Antibody Fv edits against a clostridial XRE family transcriptional regulator

Target, an XRE family transcriptional regulator from Clostridia (possibly a single domain): MEVYKVIGCEMKNKGVTQTWVVNEANALDKSLNLTNNKLSAILSGKRKIAGEEFIALCRVLGLETHNFISKEKNASKAS

Starting Fv: VH: EVQLVESGGGLVQPGGSLRLSCAASGYTVTNSLIHWVRQAPGKGLEWIGGIDFNDLQTIFSPKFKGRFTISADTSKNTAYLQMNSLRAEDTAVYYCARDYLTPGLDYWGQGTLVTVSS VL: DIQMTQSPSSLSASVGDRVTITCRASSSDPYDEVHWYQQKPGKAPKLLIYSTDDLESGVPSRFSGSRSGTDFTLTISSLQPEDFATYYCQQRRPPWTFGQGTKVEIK

Folding the sequences together gives this model.
């Protein structure tokens, strides 16, 4: 499962908006300088997620690294 | 400098409709959300929902989805709360609040009273 | 959905007293955060503390926040006459829920 798809799915599942996620991530790590444009590019697969961005987004969304490794089981749980 | 001004409150009969407005100014409104929070007399705070001014996406408390809708006019930096099928228990002060750079709701309007009574 | 159980519902204290108010979250996410608001009669709520322990600009240093497990605590180290108000916690993640409020009355 591609990382950006898991992040996008969790944003939809939690009902959060892109601006909220950007602002919360930047509050966690002031050096991130995440923008709506950067996050849109990440979520569409056009931009590779940086490690610091990945850590911040997981903290904002309550995701753990195992959610990205066992994609088939995670997808079955969601349905 | 930062201003959130609610308007549109008043007396309405049960089953009626009302639209509230929240005009925002004094900051970069397009990079923020505006949320609606209500407070019944003598009661606590209750989040209704919000709107992202960047893309007009809304988020809602499940309790209010269906009867209430949220929209915005970005040219006026104004958010709206449309309330339909109003009931006596919807009587409350309705606040709009800013969700911007500081986590949480860092600036609130003064509120507008909605009274639902025959 | 995360429920916030706030206690006590009200309290009376004297000027100079140390006051603590607790919100208990129904979930134990280690990265969860709580925001605290003060509301005076007839006024809109005011953000005091965001993200559990960060003081909002202009808020006196006698206010502080902390967390232990699922318990989030607001502390007023030396209560002042202007601190009589109702205090609400708010959990960080949507759908947002507020605690029921704690009314602080000054003797």
């Amino acid at each position: 499962m591609e990382v950006y798809k898991v992040i996008g799915c969790e944003m939809k599942n939690k009902g959060v908006t892109q601006t909220w996620v950007v602002n919360e991530a930047n509050a966690l790590d002031k050096s991130l300088n995440l923008t709506n444009n950067k996050l849109s590019a990440i979520l569409s697969g056009k931009r590779k997620i940086a490690g610091e961005e990945f850590i911040a987004l997981c903290r904002v969304l309550g995701l753990e690294t195992h959610n990205f490794i066992s994609k088939e089981k995670n997808a079955s749980k969601a349905s | 400098e930062v201003q959130l001004v609610e308007s549109g409150g008043g007396l309405v009969q049960p089953g009626g409709s009302l639209r509230l407005s929240c005009a925002a100014s004094g900051y970069t409104v397009t990079n923020s959300l505006i949320h609606w929070v209500r407070q019944a007399p003598g009661k606590g705070l209750e989040w209704i929902g919000g709107i992202d001014f960047n893309d007009l996406q809304t988020i809602f408390s499940p309790k209010f989805k269906g009867r209430f809708t949220i929209s915005a006019d970005t040219s006026k930096n104004t958010a709206y709360l449309q309330m339909n099928s109003l009931r006596a228990e919807d009587t409350a002060v309705y606040y709009c609040a800013r969700d911007y750079l500081t986590p949480g709701l860092d600036y609130w309007g003064q509120g507008t009273l909605v009274t639902v009574s025959s | 959905d995360i429920q916030m159980t706030q206690s006590p519902s009200s309290l009376s204290a004297s000027v100079g007293d140390r006051v603590t108010i607790t919100c208990r979250a129904s979930s134990s996410d280690p990265y969860d955060e709580v925001h605290w608001y003060q509301q005076k009669p007839g006024k809109a709520p005011k953000l005091l503390i965001y993200s559990t322990d960060d003081l909002e600009s202009g808020v006196p240093s006698r206010f502080s926040g902390s967390r232990s497990g699922t318990d989030f605590t607001l502390t007023i180290s030396s209560l002042q006459p202007e601190d009589f108000a109702t205090y609400y916690c708010q959990q960080r993640r949507p759908p947002w829920t507020f605690g029921q409020g704690t009314k602080v009355e000054i003797k």

The site is mostly helical, taking in target Trp20, Asn23, Glu24 and Arg59, with Val16 and Thr17 in an adjoining loop. At the outset, VH Asp52 hydrogen-bonds to target Thr17 and Thr19, VH Leu33 and VL Pro94 rest against target Trp20, and VL Arg92 forms a salt bridge with target Glu24.

Antibody residues are marked VH or VL, and unmarked residues belong to the target. Numbering is sequential along each chain. All structures and outcomes here are computational predictions, not measurements.

Round 1. VH Asp52Asn ranks far worse than the starting design, which remains the current lead. The aspartate hydrogen-bonds to Thr17 and Thr19, including the Thr19 backbone, whereas the variant cannot be placed reliably on the target. Asparagine is similar in size, so the site probably needs the charge and paired acceptor oxygens of a carboxylate.

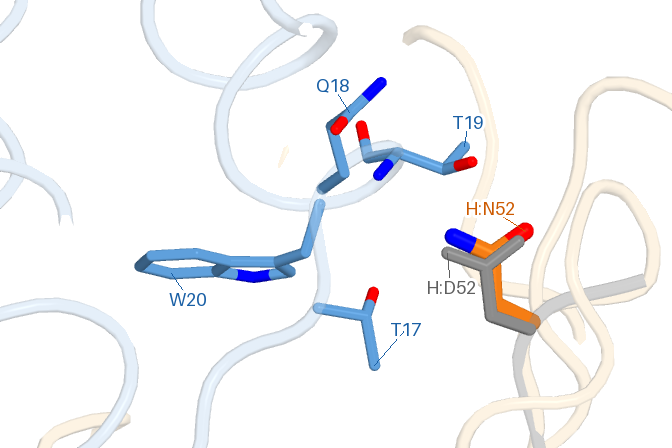
VH Asp52Asn overlaid on the earlier pose, with the old side chain gray, the new one orange, and target Thr17, Gln18, Thr19 and Trp20 blue. Throughout, dashed lines are the polar contacts of just the one model drawn; a bond that most other predictions lack is treated as absent in the text.

Round 2. With VH Thr102Ser/VL Asp54Ser, computed binding goes up, and both edits are kept. Neither position touches the target consistently, before or after. Elsewhere, VH Asn54 leaves Asn36 and VL Arg93 comes near the similarly charged Lys14. These contacts do not explain the gain.

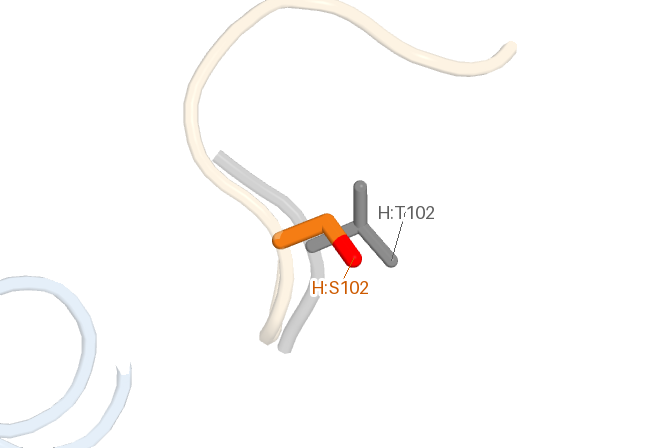
VH Thr102Ser, with no target residue near enough to draw.

Round 3. VH Leu101Asn is a poorer predicted binder than the current lead and is dropped. Leucine grazes Asn23 and Ala27, while asparagine grazes only Asn23. Losing a little nonpolar contact may matter, although the evidence is thin, and an unfavorable approach of VH Asp99 to Glu24 also disappears.

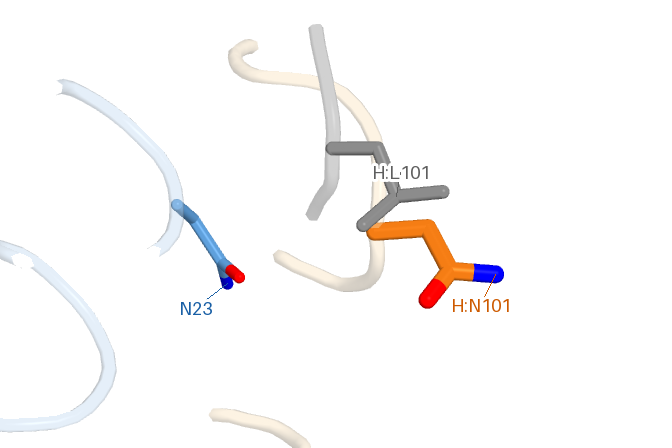
VH Leu101Asn beside target Asn23.

Round 4. VL Arg93Ser is predicted to be severely damaging and is not kept. Although close to the positive Lys14, the arginine hydrogen-bonds to the Arg59 backbone and lies against Leu61. Serine yields no dependable binding pose, suggesting that the current lead relies on those contacts.

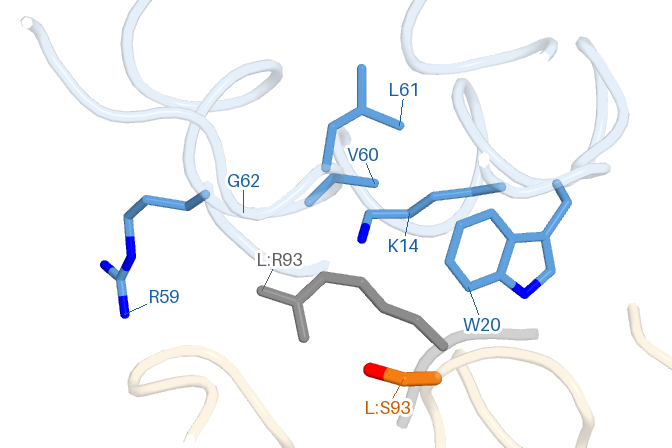
VL Arg93Ser with target Lys14, Trp20 and Arg59 through Gly62.

Round 5. VL Glu33Leu/VL Pro94Gly sends computed binding sharply down, and the current lead stands. The glutamate only brushes Arg59, while the proline sits against Val16 and Trp20. The variant has no reliable placement. Glycine would remove nonpolar surface and loosen CDR-L3, but this round cannot separate the two edits.

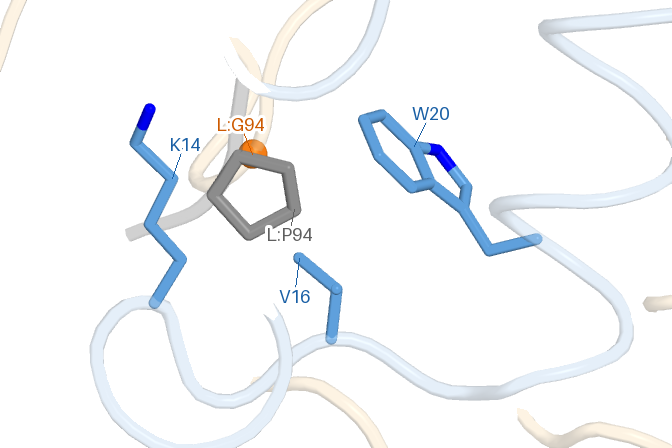
VL Pro94Gly with target Lys14, Val16 and Trp20.

Round 6. VH Leu33Tyr ranks far worse and is discarded. Leucine fits against Thr17, Thr19 and Trp20, and with tyrosine the binding pose becomes uncertain. The larger, rigid ring plausibly crowds this patch.

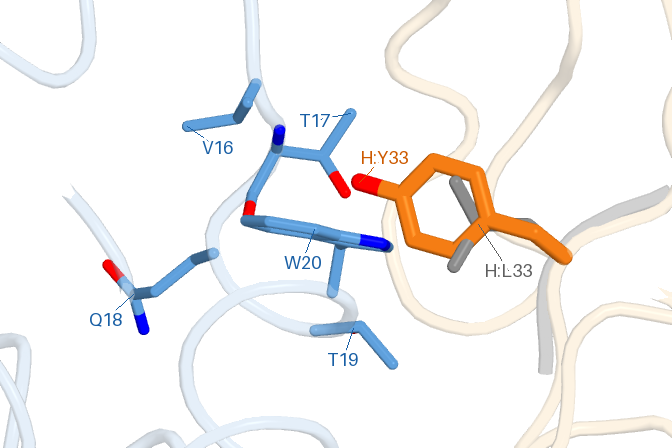
VH Leu33Tyr overlaid on the earlier pose, with target Val16 through Trp20.

Round 7. VL Tyr31Glu is a much poorer predicted binder, leaving the current lead unchanged. Tyrosine lies against Arg59 and Gly62, and no convincing complex emerges with glutamate. An acid could in principle pair with Arg59, but a broad aromatic surface appears more useful here.

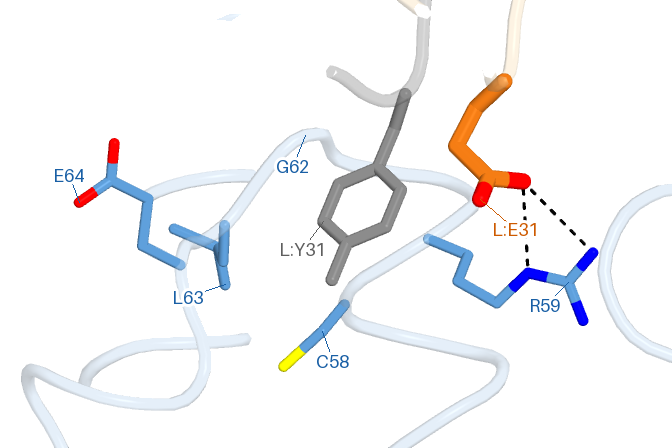
VL Tyr31Glu with target Cys58, Arg59, Gly62, Leu63 and Glu64.

Round 8. VH Asp99Glu/VL Glu33Leu is predicted to be advantageous and becomes the current lead. The longer VH Glu99 gains a hydrogen bond to Asn23, though it remains near the acidic Glu24. VL Leu33 trades a faint contact with Arg59 for hydrophobic packing against Leu28. Packing also appears between VH Asn54 and Asn36, VH Pro103 and Asn23, and VL Arg92 and Glu24. VH Asn31 loses its backbone hydrogen bond to Asn23, and VL Arg93 moves clear of Lys14. Either edit could supply the gain, and the presence of VL Leu33 here points to VL Pro94Gly as the likelier problem in round 5.

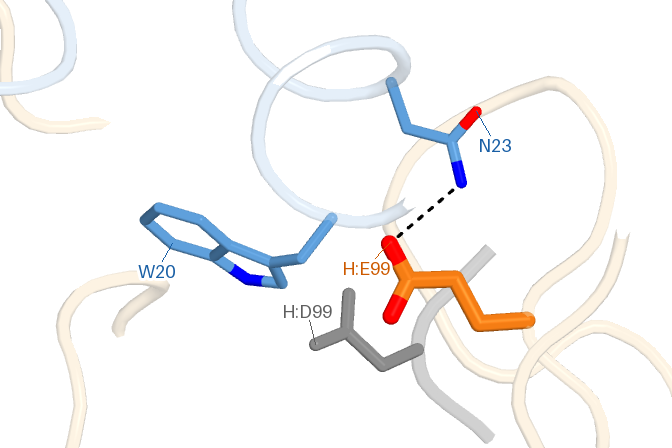
VH Asp99Glu with target Trp20 and Asn23.

Round 9. With VH Asp55Ser/VL Ser54Arg, computed binding goes down, and neither edit is kept. VH Ser55 gives up a marginal contact with Gln18. VL Ser54 hydrogen-bonds to Lys30 in the current lead, whereas arginine touches Ala27 and bonds to its backbone but brings a positive charge near Lys30. That repulsion may contribute, as may the lost packing of VH Ile59 with Val16 and of VL Leu33 with Leu28.

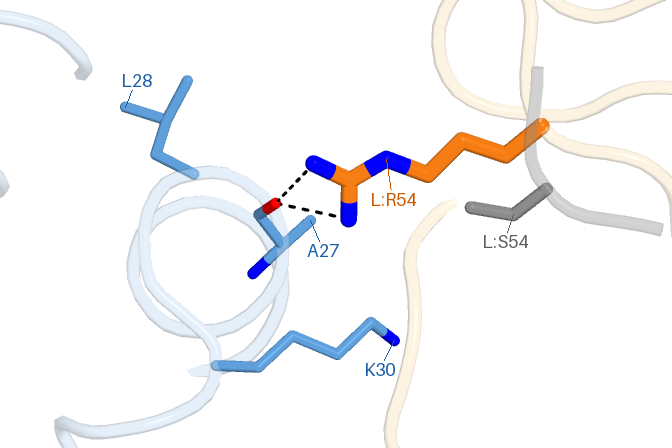
VL Ser54Arg with target Ala27, Leu28 and Lys30.

Round 10. VL Arg93Ser, tried again, is predicted to be tolerated, ranking about level with the current lead without replacing it. The arginine now only skims Arg59, and serine makes no lasting contact. VL Arg92 picks up hydrogen bonds to the Arg59 and Val60 backbones, and VH Leu33 gains contact with Thr17. The smaller role of VL Arg93 and compensation by its neighbor may explain the contrast with round 4.

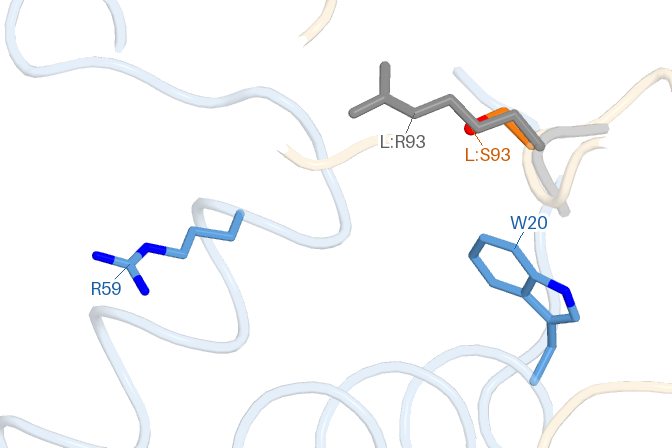
VL Arg93Ser with target Trp20 and Arg59.

Round 11. VL Asp32Leu ranks better and is carried forward. Neither side chain engages the target steadily, but VL Tyr31 now reaches Leu28, and VH Glu99 is no longer close to Glu24. The benefit is probably indirect, perhaps through a shift in CDR-L1.

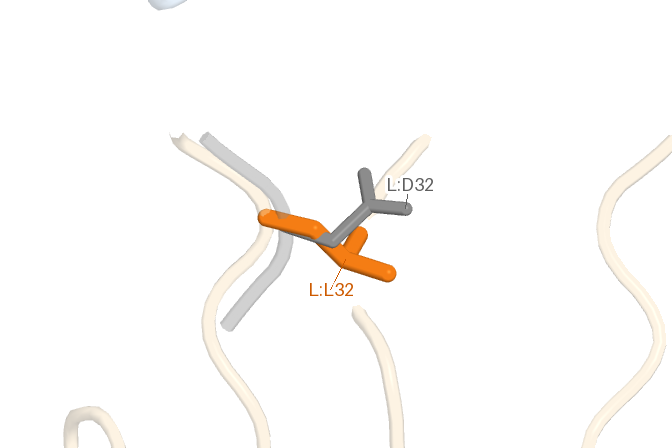
VL Asp32Leu, with no target residue close enough to show.

Round 12. VL Arg92Asp drives computed binding far down and is rejected. The arginine lies against Glu24 and forms a salt bridge with it, while the variant finds no trustworthy pose. Reversing the charge likely turns attraction into repulsion.

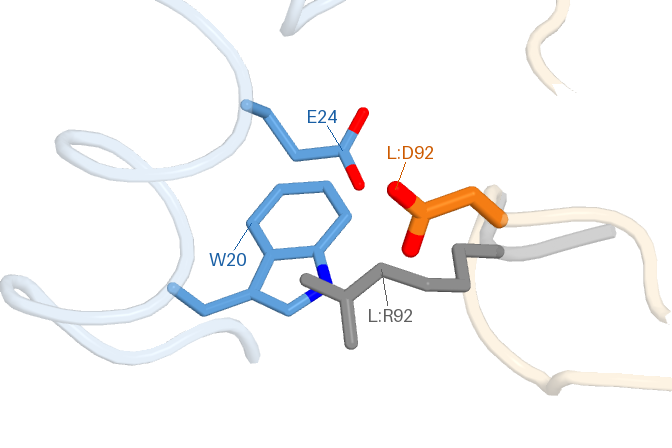
VL Arg92Asp overlaid on the earlier pose, with target Trp20 and Glu24.

Round 13. VL Tyr31Trp leaves computed binding essentially unchanged, so the current lead keeps tyrosine. Tryptophan preserves the packing against Leu28 and Arg59 but lacks the hydrogen bond to Arg59. Together with round 7, this suggests that the aromatic ring matters more than the hydroxyl.

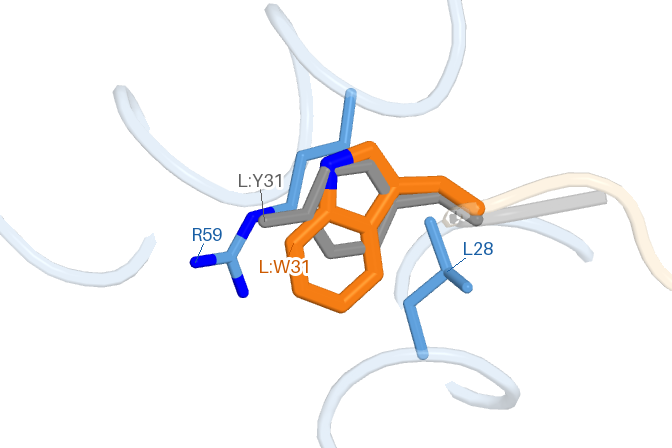
VL Tyr31Trp with target Leu28 and Arg59.

Round 14. VH Pro103Asn/VL Pro94Gln is predicted to be highly damaging and is dropped. VH Pro103 rests on Asn23 and Ala27, and VL Pro94 on Val16 and Trp20. Without them, the Fv cannot be positioned with confidence. Flexible polar residues may sacrifice both packing and loop shape, though the share of each edit is unknown.

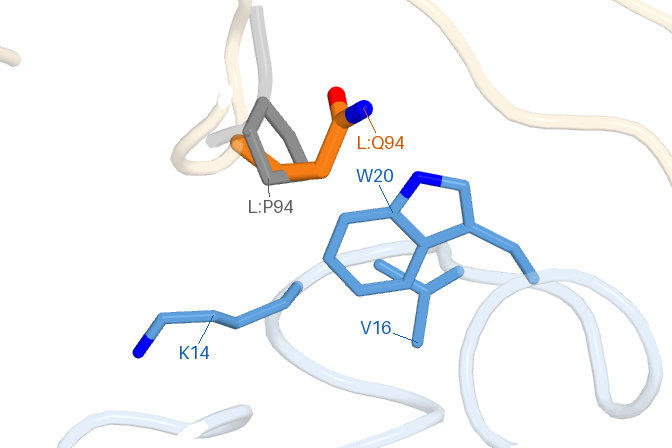
VL Pro94Gln with target Lys14, Val16 and Trp20.

Round 15. VH Ile59Phe is a poorer predicted binder and is not adopted. Isoleucine touches both Val16 and Thr17, but phenylalanine touches only Thr17. VH Gln57 also loses contact with Thr17, and VL Leu33 with Ala27. The smaller, branched side chain seems to fit this target loop better.

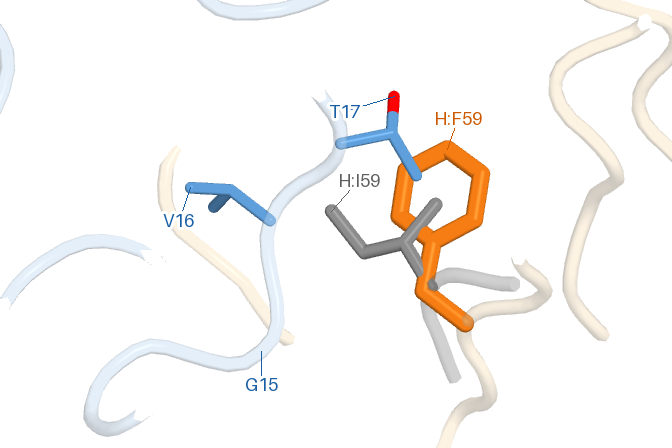
VH Ile59Phe with target Gly15, Val16 and Thr17.

Round 16. VL Tyr50Trp/VL Pro94Leu ranks worse, and the current lead stays. The framework tryptophan adds a contact with Lys30 that tyrosine lacks, while leucine keeps the proline's contact with Trp20 but loses Val16. VH Ile59 reaches Trp20, yet VL Tyr31 leaves Leu28, VL Arg93 stops packing against Val60, and VH Glu99 again nears Glu24. The losses apparently outweigh the gains, but cannot be assigned to one edit.

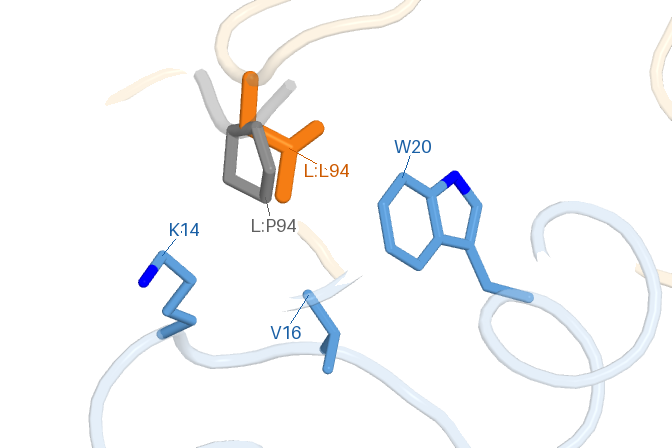
VL Pro94Leu with target Lys14, Val16 and Trp20.

Round 17. With VH Pro103Leu/VL Ser54Gly, computed binding goes down steeply, and both edits are discarded. The proline contacts Asn23 and Ala27, and the serine hydrogen-bonds to Lys30. The variant's pose is unresolved, so altered CDR-H3 shape, loss of the hydroxyl, or both could be responsible.

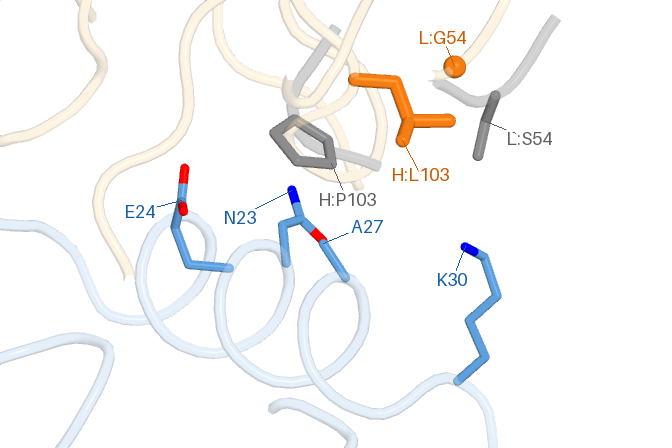
VH Pro103Leu/VL Ser54Gly with target Asn23, Glu24, Ala27 and Lys30.

Round 18. VL Trp96Leu is a better predicted binder and becomes the current lead. VL Trp96 presses against target Trp20, whereas leucine only grazes it, and VH Ile59 now packs there. The smaller side chain may let Trp20 settle more favorably between the two chains.

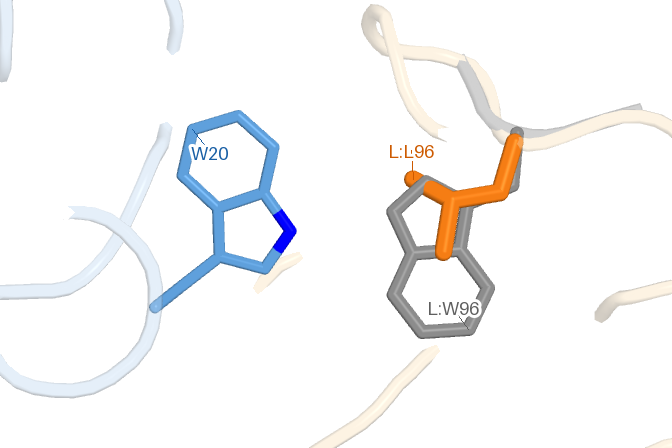
VL Trp96Leu beside target Trp20.

The round 18 design is the best overall, ranking far better than the start, with a confidently predicted interface. It carries VH Asp99Glu/Thr102Ser and VL Asp32Leu/Glu33Leu/Asp54Ser/Trp96Leu.

Final Fv: VH: EVQLVESGGGLVQPGGSLRLSCAASGYTVTNSLIHWVRQAPGKGLEWIGGIDFNDLQTIFSPKFKGRFTISADTSKNTAYLQMNSLRAEDTAVYYCAREYLSPGLDYWGQGTLVTVSS VL: DIQMTQSPSSLSASVGDRVTITCRASSSDPYLLVHWYQQKPGKAPKLLIYSTDSLESGVPSRFSGSRSGTDFTLTISSLQPEDFATYYCQQRRPPLTFGQGTKVEIK

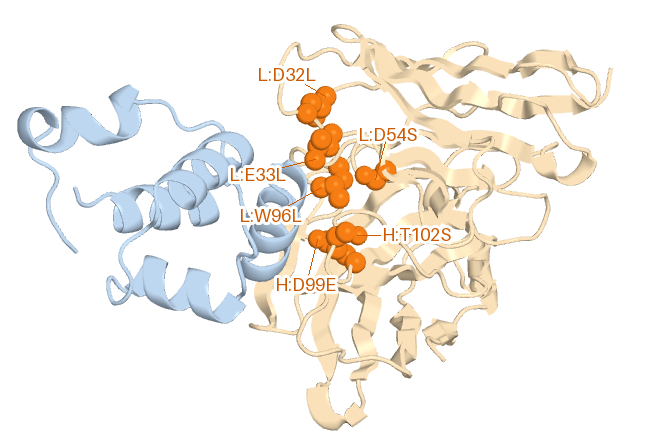
The final complex, with the target pale blue, the Fv pale orange, and side chains that differ from the start as orange spheres.

For this target, the predictions favor two charged anchors: a carboxylate at VH 52 for Thr17, Thr19 and the nearby backbone, and an arginine at VL 92 for Glu24. They favor compact nonpolar side chains around Val16 and Trp20, supplied by VH Leu33, VH Ile59 and VL Pro94, with leucine preferred to tryptophan at VL 96. An aromatic ring at VL 31, either tyrosine or tryptophan, covers Leu28 and Arg59. The best design also places VH Glu99 and VH Pro103 against Asn23, VL Leu33 against Ala27 and Leu28, and VL Ser54 at Lys30, although these positions, like VL 94, are tested only in paired edits. Just outside the contact surface, leucine is favored over aspartate at VL 32.

The predictions argue against neutralizing VH Asp52, placing an acid at VL 31 or VL 92, and putting bulky aromatics at VH 33 or VH 59. Every variant that replaces VL Pro94 or VH Pro103 ranks worse. VL Arg93 appears dispensable in one background and critical in another, so any edit there needs reassessing as the surrounding interface changes.